Our starting design is a 65-residue helical minibinder that lays its second and third helices, and the loop between them, against a helical face of Dps, a ferritin-like iron-binding protein from Bacteroidota.

Target: MKIQIGIANNHRQAIADQLIKILADENILYTKTKNAHWNVEGADCYGKHVFFETQYKQLDDIINSIAERIRSLGHVVPATLQSYLRLTHFTEQIEERHNGQAFITELLQDHESLILILCEYIMSCKDDLHDIATEHFITRLLEIHQKMAWLLRSHIIE

Starting design: MSKELEKYTEKEVKKIKKLIKKLKPDEQESYLGLLEAIADSQVDKKQVDRAFKRMERQVKKEIKK

In silico complex, binder last:
């Protein structure tokens, strides 16, 4: 199916490739946040349990919006766990520490690393791709992750 | 953020802001927002340095357009 949304076909593929990589990272982050939600122990575990639930629900909404944008560009969404693992910039740790500070610290590092990756992709939209709509879309993701990182960071001081 | 990273970050922000001011006015706000996002990130120096270098390169390229 050919889609005409004001973007050249070769630019549409490059934009889709960026969104697909973001999608993979978001799915891994979602899974890690669920791990934290299910397994957090220790002081204030109920509060952290609710906090992590709020964040993975935000990530679920983000994931859906990215997938829909990939589809709107005329591309099938790679949606297997294998594809996410192949494409992600994140690592997964099998760790028996279930304290909330360990979970918070790892998630915060992932969000802040993703923020820098999103900045790189926004600049790519400006330079080579000339896609203002996708630029605005990724900028919105950046702002959401900045807020999520801020809330994660607020838990470290305690 | 270490004092060394803060000092490095302030130096890079100052340098890149001067470059951003050479862009068309309607482009400046977006690039300043990205610069702020990079400067406010609390990742290690290697990642921050890479991000600043990429941004500097990108802004210089945009100036020549």
């Amino acid at each position: 199916m050919k889609i005409q949304i004001g973007i050249a076909n070769n630019h549409r593929q490059a934009i889709a490739d960026q969104l697909i990589k973001i999608l993979a990272d978001e799915n891994i982050l979602y899974t890690k946040t669920k791990n934290a939600h299910w397994n957090v122990e220790g002081a204030d575990c109920y509060g952290k349990h609710v906090f992590f639930e709020t964040q993975y629900k935000q990530l679920d909404d983000i994931i859906n919006s990215i997938a829909e944008r990939i589809r709107s560009l005329g591309h099938v969404v790679p949606a297997t766990l294998q594809s996410y693992l192949r494409l992600t910039h994140f690592t997964e740790q099998i760790e028996e520490r279930h304290n909330g500070q360990a979970f918070i610290t790892e998630l915060l590092q992932d969000h802040e690393s993703l923020i820098l990756i999103l900045c790189e992709y926004i600049m790519s939209c400006k330079d080579d791709l000339h896609d203002i709509a996708t630029e605005h879309f990724i900028t919105r993701l950046l702002e959401i992750h900045q807020k999520m990182a801020w809330l994660l960071r607020s838990h470290i001081i305690e | 953020m270490s004092k060394e990273l803060e000092k490095y970050t302030e130096k890079e922000v100052k340098k890149i802001k001067k470059l951003i001011k050479k862009l068309k006015p309607d482009e400046q706000e977006s690039y300043l927002g990205l610069l702020e996002a990079i400067a406010d990130s609390q990742v290690d120096k290697k990642q921050v340095d890479r991000a600043f270098k990429r941004m500097e390169r990108q802004v210089k390229k945009e100036i020549k357009k």

The binder's Leu34, Ala37, Ile38, Ala51 and Met55 cover a nonpolar strip formed by the target's Leu116, Cys119, Ile122, Met123 and Leu142. At one end the binder's loop meets Glu112; at the other, its polar side chains reach Lys126 and Asp127. Every residue we name above 100 belongs to the target. All structures, and all gains, losses and ties, are computed estimates rather than measurements. Each trial alters the template, meaning the best design so far.

Is the S30F variant predicted to bind more strongly? Yes, it appears to. Ser30, in helix 2, offers only a hydrogen bond to the target's Lys126, whereas Phe30 lies against Ile122, Met123, Lys126 and Glu135. The neighbouring Tyr31 shifts from Lys126 to Met123 and hydrogen-bonds to Asp127. The ring probably helps by burying greasy surface, including the carbon stems of the charged residues. S30F enters the template.

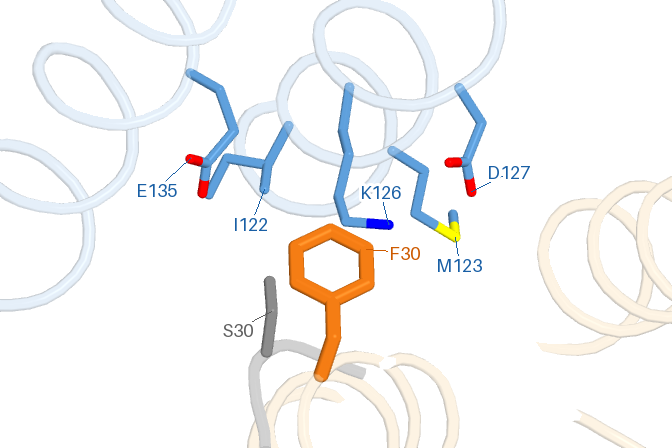
S30F, with the old side chain gray, the new one orange, and target residues Ile122, Met123, Lys126, Asp127 and Glu135 blue. Throughout, dashed lines are the polar contacts of just the one model drawn; the text follows the consensus of the predictions, so the two can differ.

How does A51M compare with the template in predicted affinity? It falls short. Ala51, in helix 3, touches the target's Leu116, and methionine reaches on to Cys119 and Glu120. But the binder's Arg54 trades its salt bridge with Glu120 for one with Asp128, and Tyr31 leaves Met123. The extra bulk may displace its neighbours, so alanine stays.

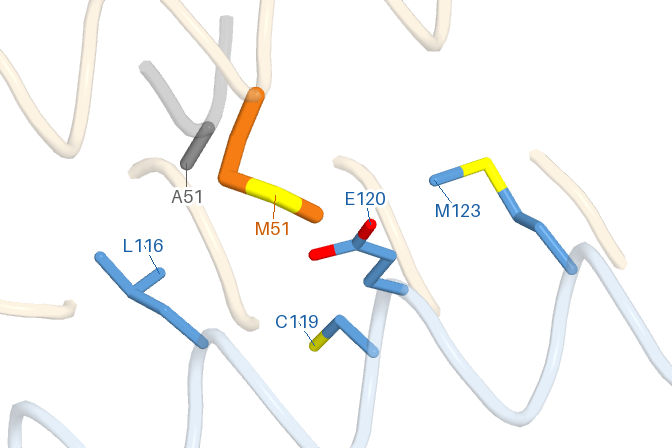
A51M beside the target's Leu116, Cys119, Glu120 and Met123.

Is Q47H likely to strengthen binding? No, the prediction is that it weakens it. Gln47, in helix 3, hydrogen-bonds to the target's Ser113, while histidine merely grazes Leu116. A shorter, stiffer side chain presumably cannot reach the same partner.

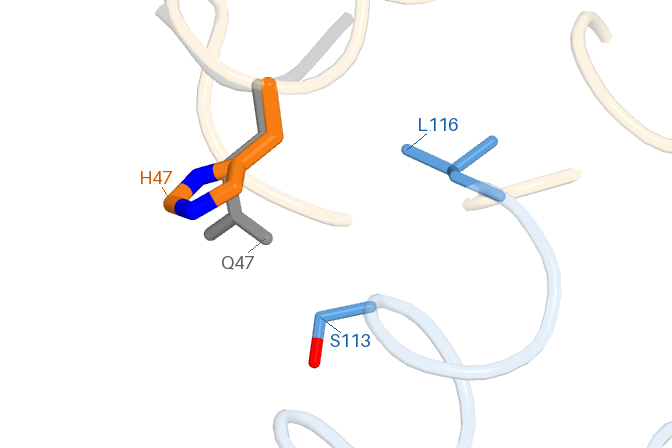
Q47H near the target's Ser113 and Leu116.

Is the F30V variant predicted to bind more tightly? No, it appears far weaker. Valine gives up the ring's hold on Ile122 and Met123 and only brushes Lys126 and Glu135, while the binder's Ile38 loses Cys119. Being hydrophobic seems insufficient here without the size to span the patch.

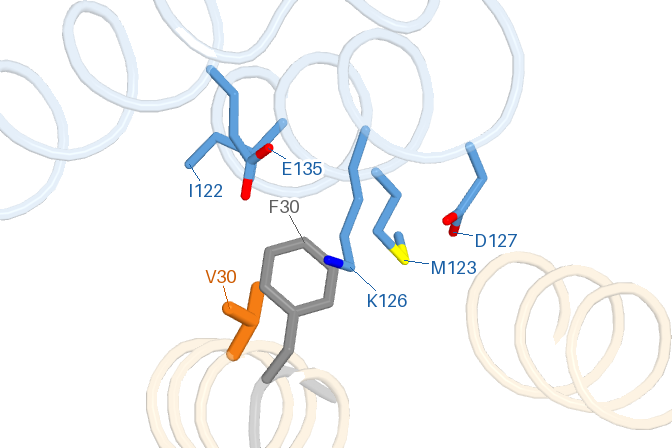
F30V with target residues Ile122, Met123, Lys126 and Glu135.

Where does E12H/F30Q/A37S stand against the template in modelled affinity? Far below it, and the variant cannot be placed reliably on the target. In the template, Glu12 of helix 1 makes no lasting contact, and Ala37 lightly touches Ile115, Cys119 and Gln146. Losing the Phe30 ring is a plausible cause, but the substitutions cannot be separated.

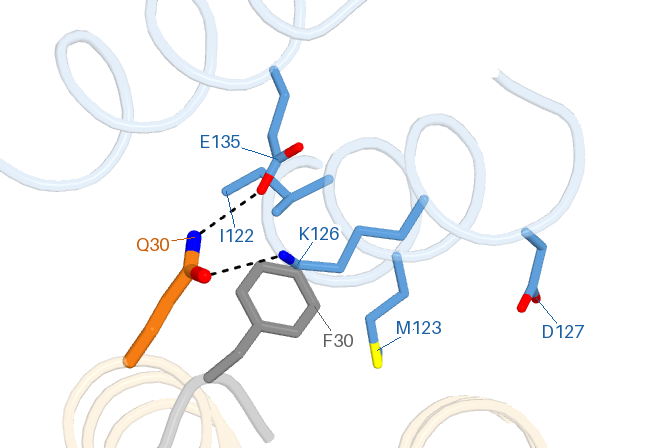
F30Q with target residues Ile122, Met123, Lys126 and Glu135.

Would we expect F30Y to strengthen binding? No, it probably weakens it greatly. Tyrosine keeps Ile122, Lys126 and Glu135, and even adds a hydrogen bond to Glu135, but it loses Met123. Salt bridges along helix 3 also rearrange. Perhaps satisfying the hydroxyl draws the ring off its nonpolar seat, which would cost more than the new bond repays.

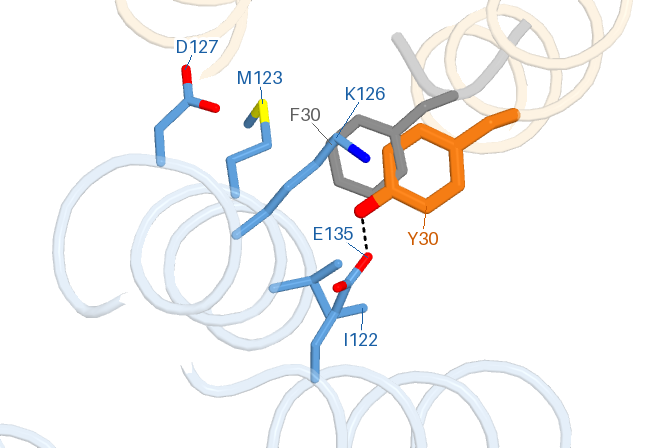
F30Y among the target's Ile122, Met123, Lys126 and Glu135.

Is the I38F/Q47L/K65N variant predicted to bind more strongly? No, it appears much weaker, with no dependable binding arrangement. In the template, Ile38 sits against Leu116 and Cys119, Gln47 bonds to Ser113, and the terminal Lys65 bonds to the backbone of Asp127. Central crowding or lost hydrogen bonds could each contribute.

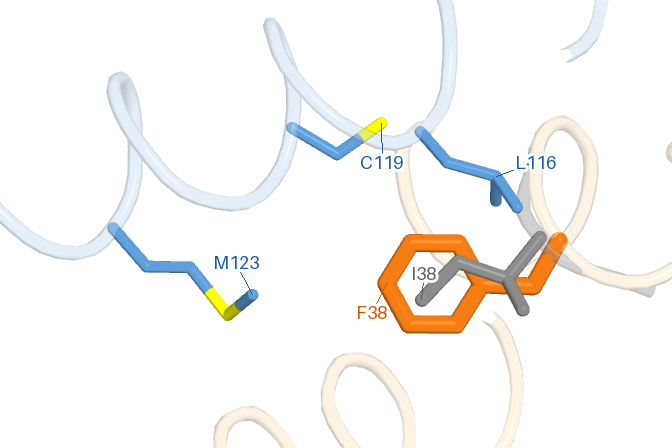
I38F near the target's Leu116, Cys119 and Met123.

How does S41A measure up in computed affinity? It outperforms the template. This loop residue touches the target's Leu116 as either serine or alanine, so the contacts do not explain the gain. One possibility is that alanine avoids burying a hydroxyl against a nonpolar surface. S41A is carried forward.

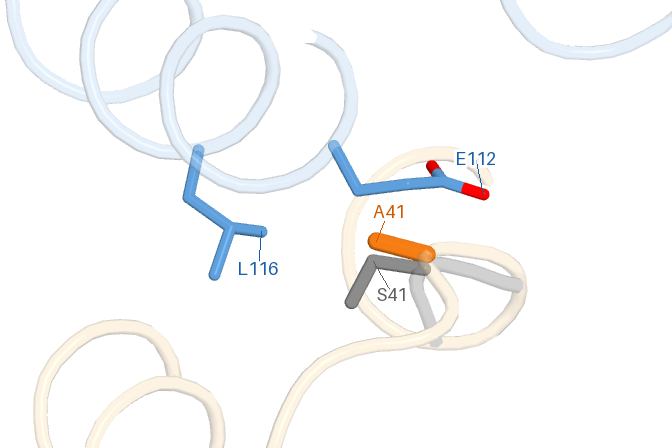
S41A beside the target's Glu112 and Leu116.

Is Q42R/V43P/R54K likely to improve binding? Yes, the prediction favors it. Arg42, like the glutamine before it, only skims Glu112. Pro43 keeps valine's contacts with Glu112 and Leu116, and Lys54 preserves the salt bridge to Glu120. What is new is that the binder's Ala41 settles against Glu112 and Ile115. Proline may steady the loop, though no substitution can take sole credit. All three join the template.

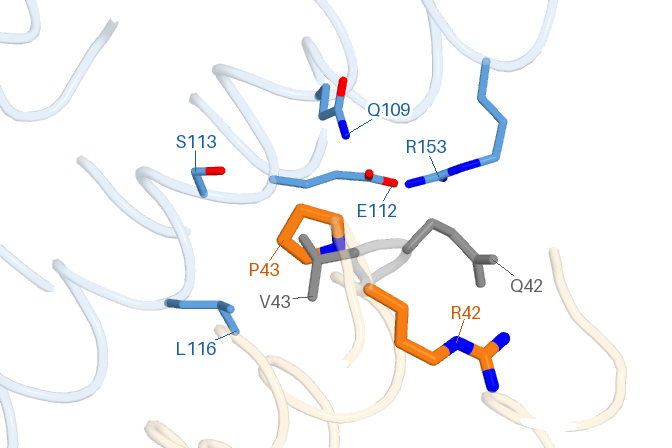
V43P and Q42R with target residues Gln109, Glu112, Ser113, Leu116 and Arg153.

Is the F30E/A37W/Q58K variant predicted to hold the target more firmly? No, it appears far weaker. Trp37 extends beyond Leu142 to Cys119, Glu143 and Gln146, and Lys58 turns a hydrogen bond with Asp128 into a salt bridge. Glu30 pairs with Lys126, but it abandons Ile122 and Met123 and sits near the like-charged Glu135, while the binder's Glu27 loses its own bridge to Lys126. The other trials at position 30 make the missing ring a likely culprit, without isolating it here.

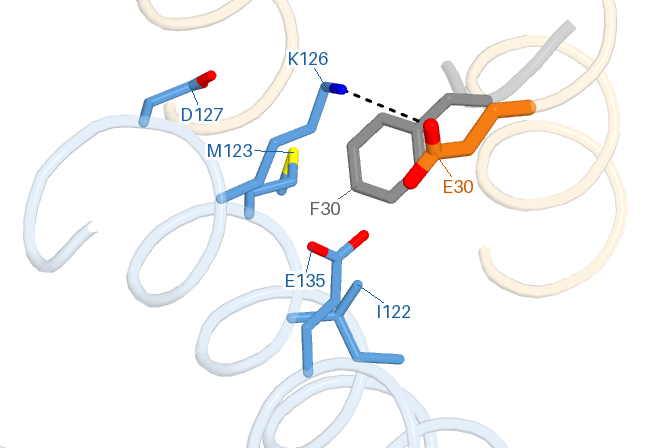
F30E with the target's Ile122, Met123, Lys126 and Glu135.

How does E27D/Q47N/M55T compare in expected affinity? It falls far short of the template. Asp27, in helix 2, retains the salt bridge to Lys126 and escapes the nearby charge of Asp127, and Thr55 still touches Met123. However, Asn47 loses the hydrogen bond to Ser113, and the binder's Gln58 loses its bond to Asp128. Every side chain is shortened, so lost reach may be the shared problem.

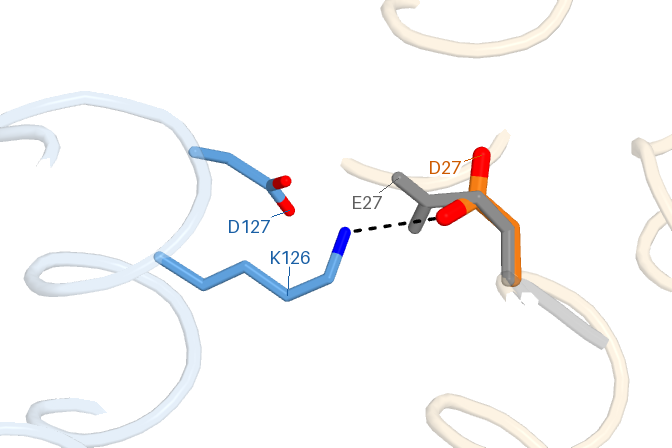
E27D near the target's Lys126 and Asp127.

Is R42M likely to strengthen binding? No, it is probably neutral in the model. Either side chain makes only glancing contact with the target's Glu112, which suggests that the positive charge adds little. The template keeps arginine.

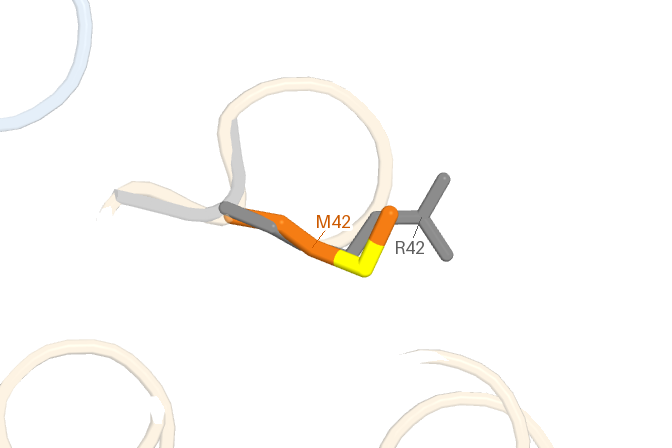
R42M, with no target residue close enough to be drawn.

Is the Y31K/A41V/M55R variant predicted to bind more strongly? No, it appears far weaker, and no trustworthy complex emerges. In the template, Tyr31 and Met55 both cover the target's Met123, and Ala41 fits against Glu112 and Ile115. Charges beside Met123 and a branched residue in the loop could each be disruptive, but we cannot apportion the blame.

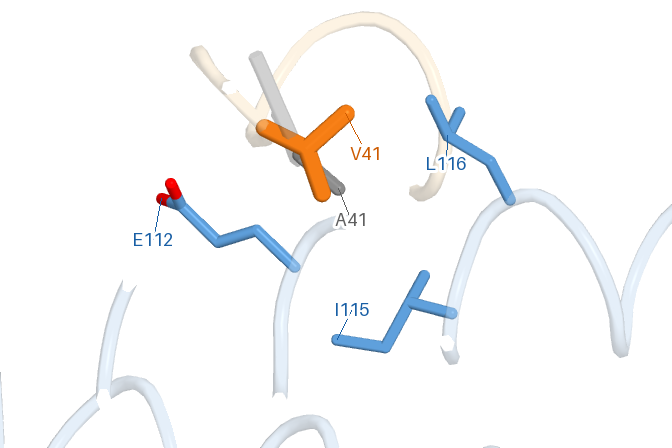
A41V with target residues Glu112, Ile115 and Leu116.

Where does R42I stand in predicted affinity? Far behind the template. Isoleucine skims Glu112 just as arginine does, yet elsewhere the binder's Phe30 loses Met123 and Ala51 loses Leu116. Since unbranched methionine is tolerated, branching next to the backbone may reshape the loop and shift the whole binder.

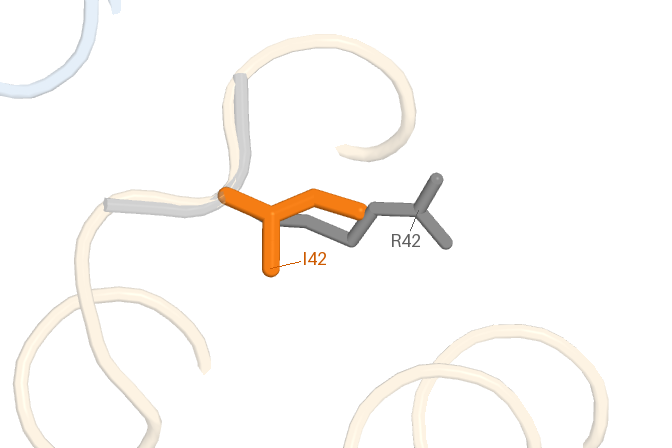
R42I, shown without target residues because none lies near enough.

Would we expect P43K to tighten binding? No, it probably loosens it considerably. Lysine keeps Glu112 and Leu116, adds Gln109 and Ser113, and hydrogen-bonds to the backbone of Gln109. Meanwhile the binder's Ala41 loses Ile115 and Phe30 loses Met123. A long, flexible residue may seat the loop less well than a compact one, whatever it gains locally.

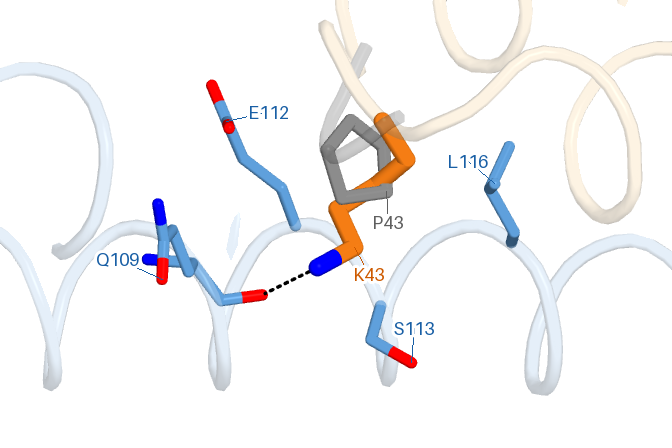
P43K against the target's Gln109, Glu112, Ser113 and Leu116.

Is the A41S variant predicted to bind more strongly? No, it appears weaker. Serine keeps Glu112 and Ile115 and adds Leu116, and the backbone of the binder's Asp40 bonds to Arg153, although Gln58 loses Asp128 and Glu62 leaves Asp127. Alanine thus beats serine with both versions of the loop, consistent with a penalty for burying the hydroxyl.

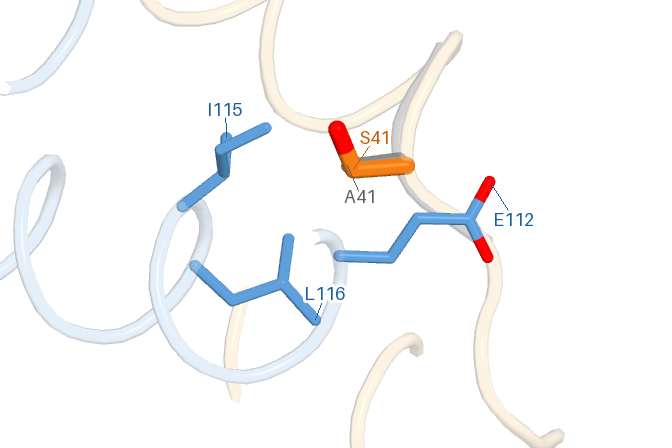
A41S beside the target's Glu112, Ile115 and Leu116.

The best design overall carries S30F/S41A/Q42R/V43P/R54K. It is predicted to bind far better than the starting design, with a confidently modelled interface.

Final design: MSKELEKYTEKEVKKIKKLIKKLKPDEQEFYLGLLEAIADARPDKKQVDRAFKKMERQVKKEIKK

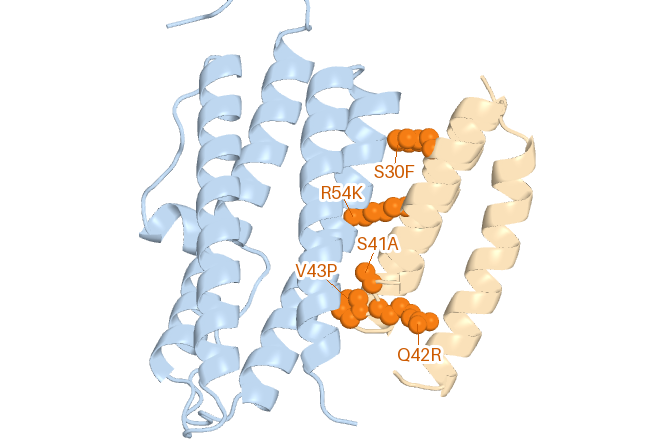
The final complex, with the target pale blue, the binder pale orange, and side chains that differ from the start as orange spheres.

What, then, does this target want? The predictions favor close nonpolar cover of the strip from Leu116 to Met123. On the binder, that means phenylalanine at position 30, with Tyr31 and Met55 sharing Met123, Leu34 and Ile38 over Cys119, and a small Ala51 against Leu116. In the loop they favor alanine at 41, an unbranched residue such as arginine or methionine at 42, and a compact one such as proline at 43.

Around this core, the favored design has polar side chains long enough to reach their partners: Gln47 to the target's Ser113, Lys54 to Glu120, Glu27 to Lys126, and Gln58 and Lys61 to Asp128. Of these, only Gln47 is tested alone. The predictions argue against a smaller or more polar residue at 30, a hydroxyl at 41, isoleucine at 42, lysine at 43 and added bulk at 51. Above all, they discourage buying a new hydrogen bond or salt bridge at the cost of the packing around Met123.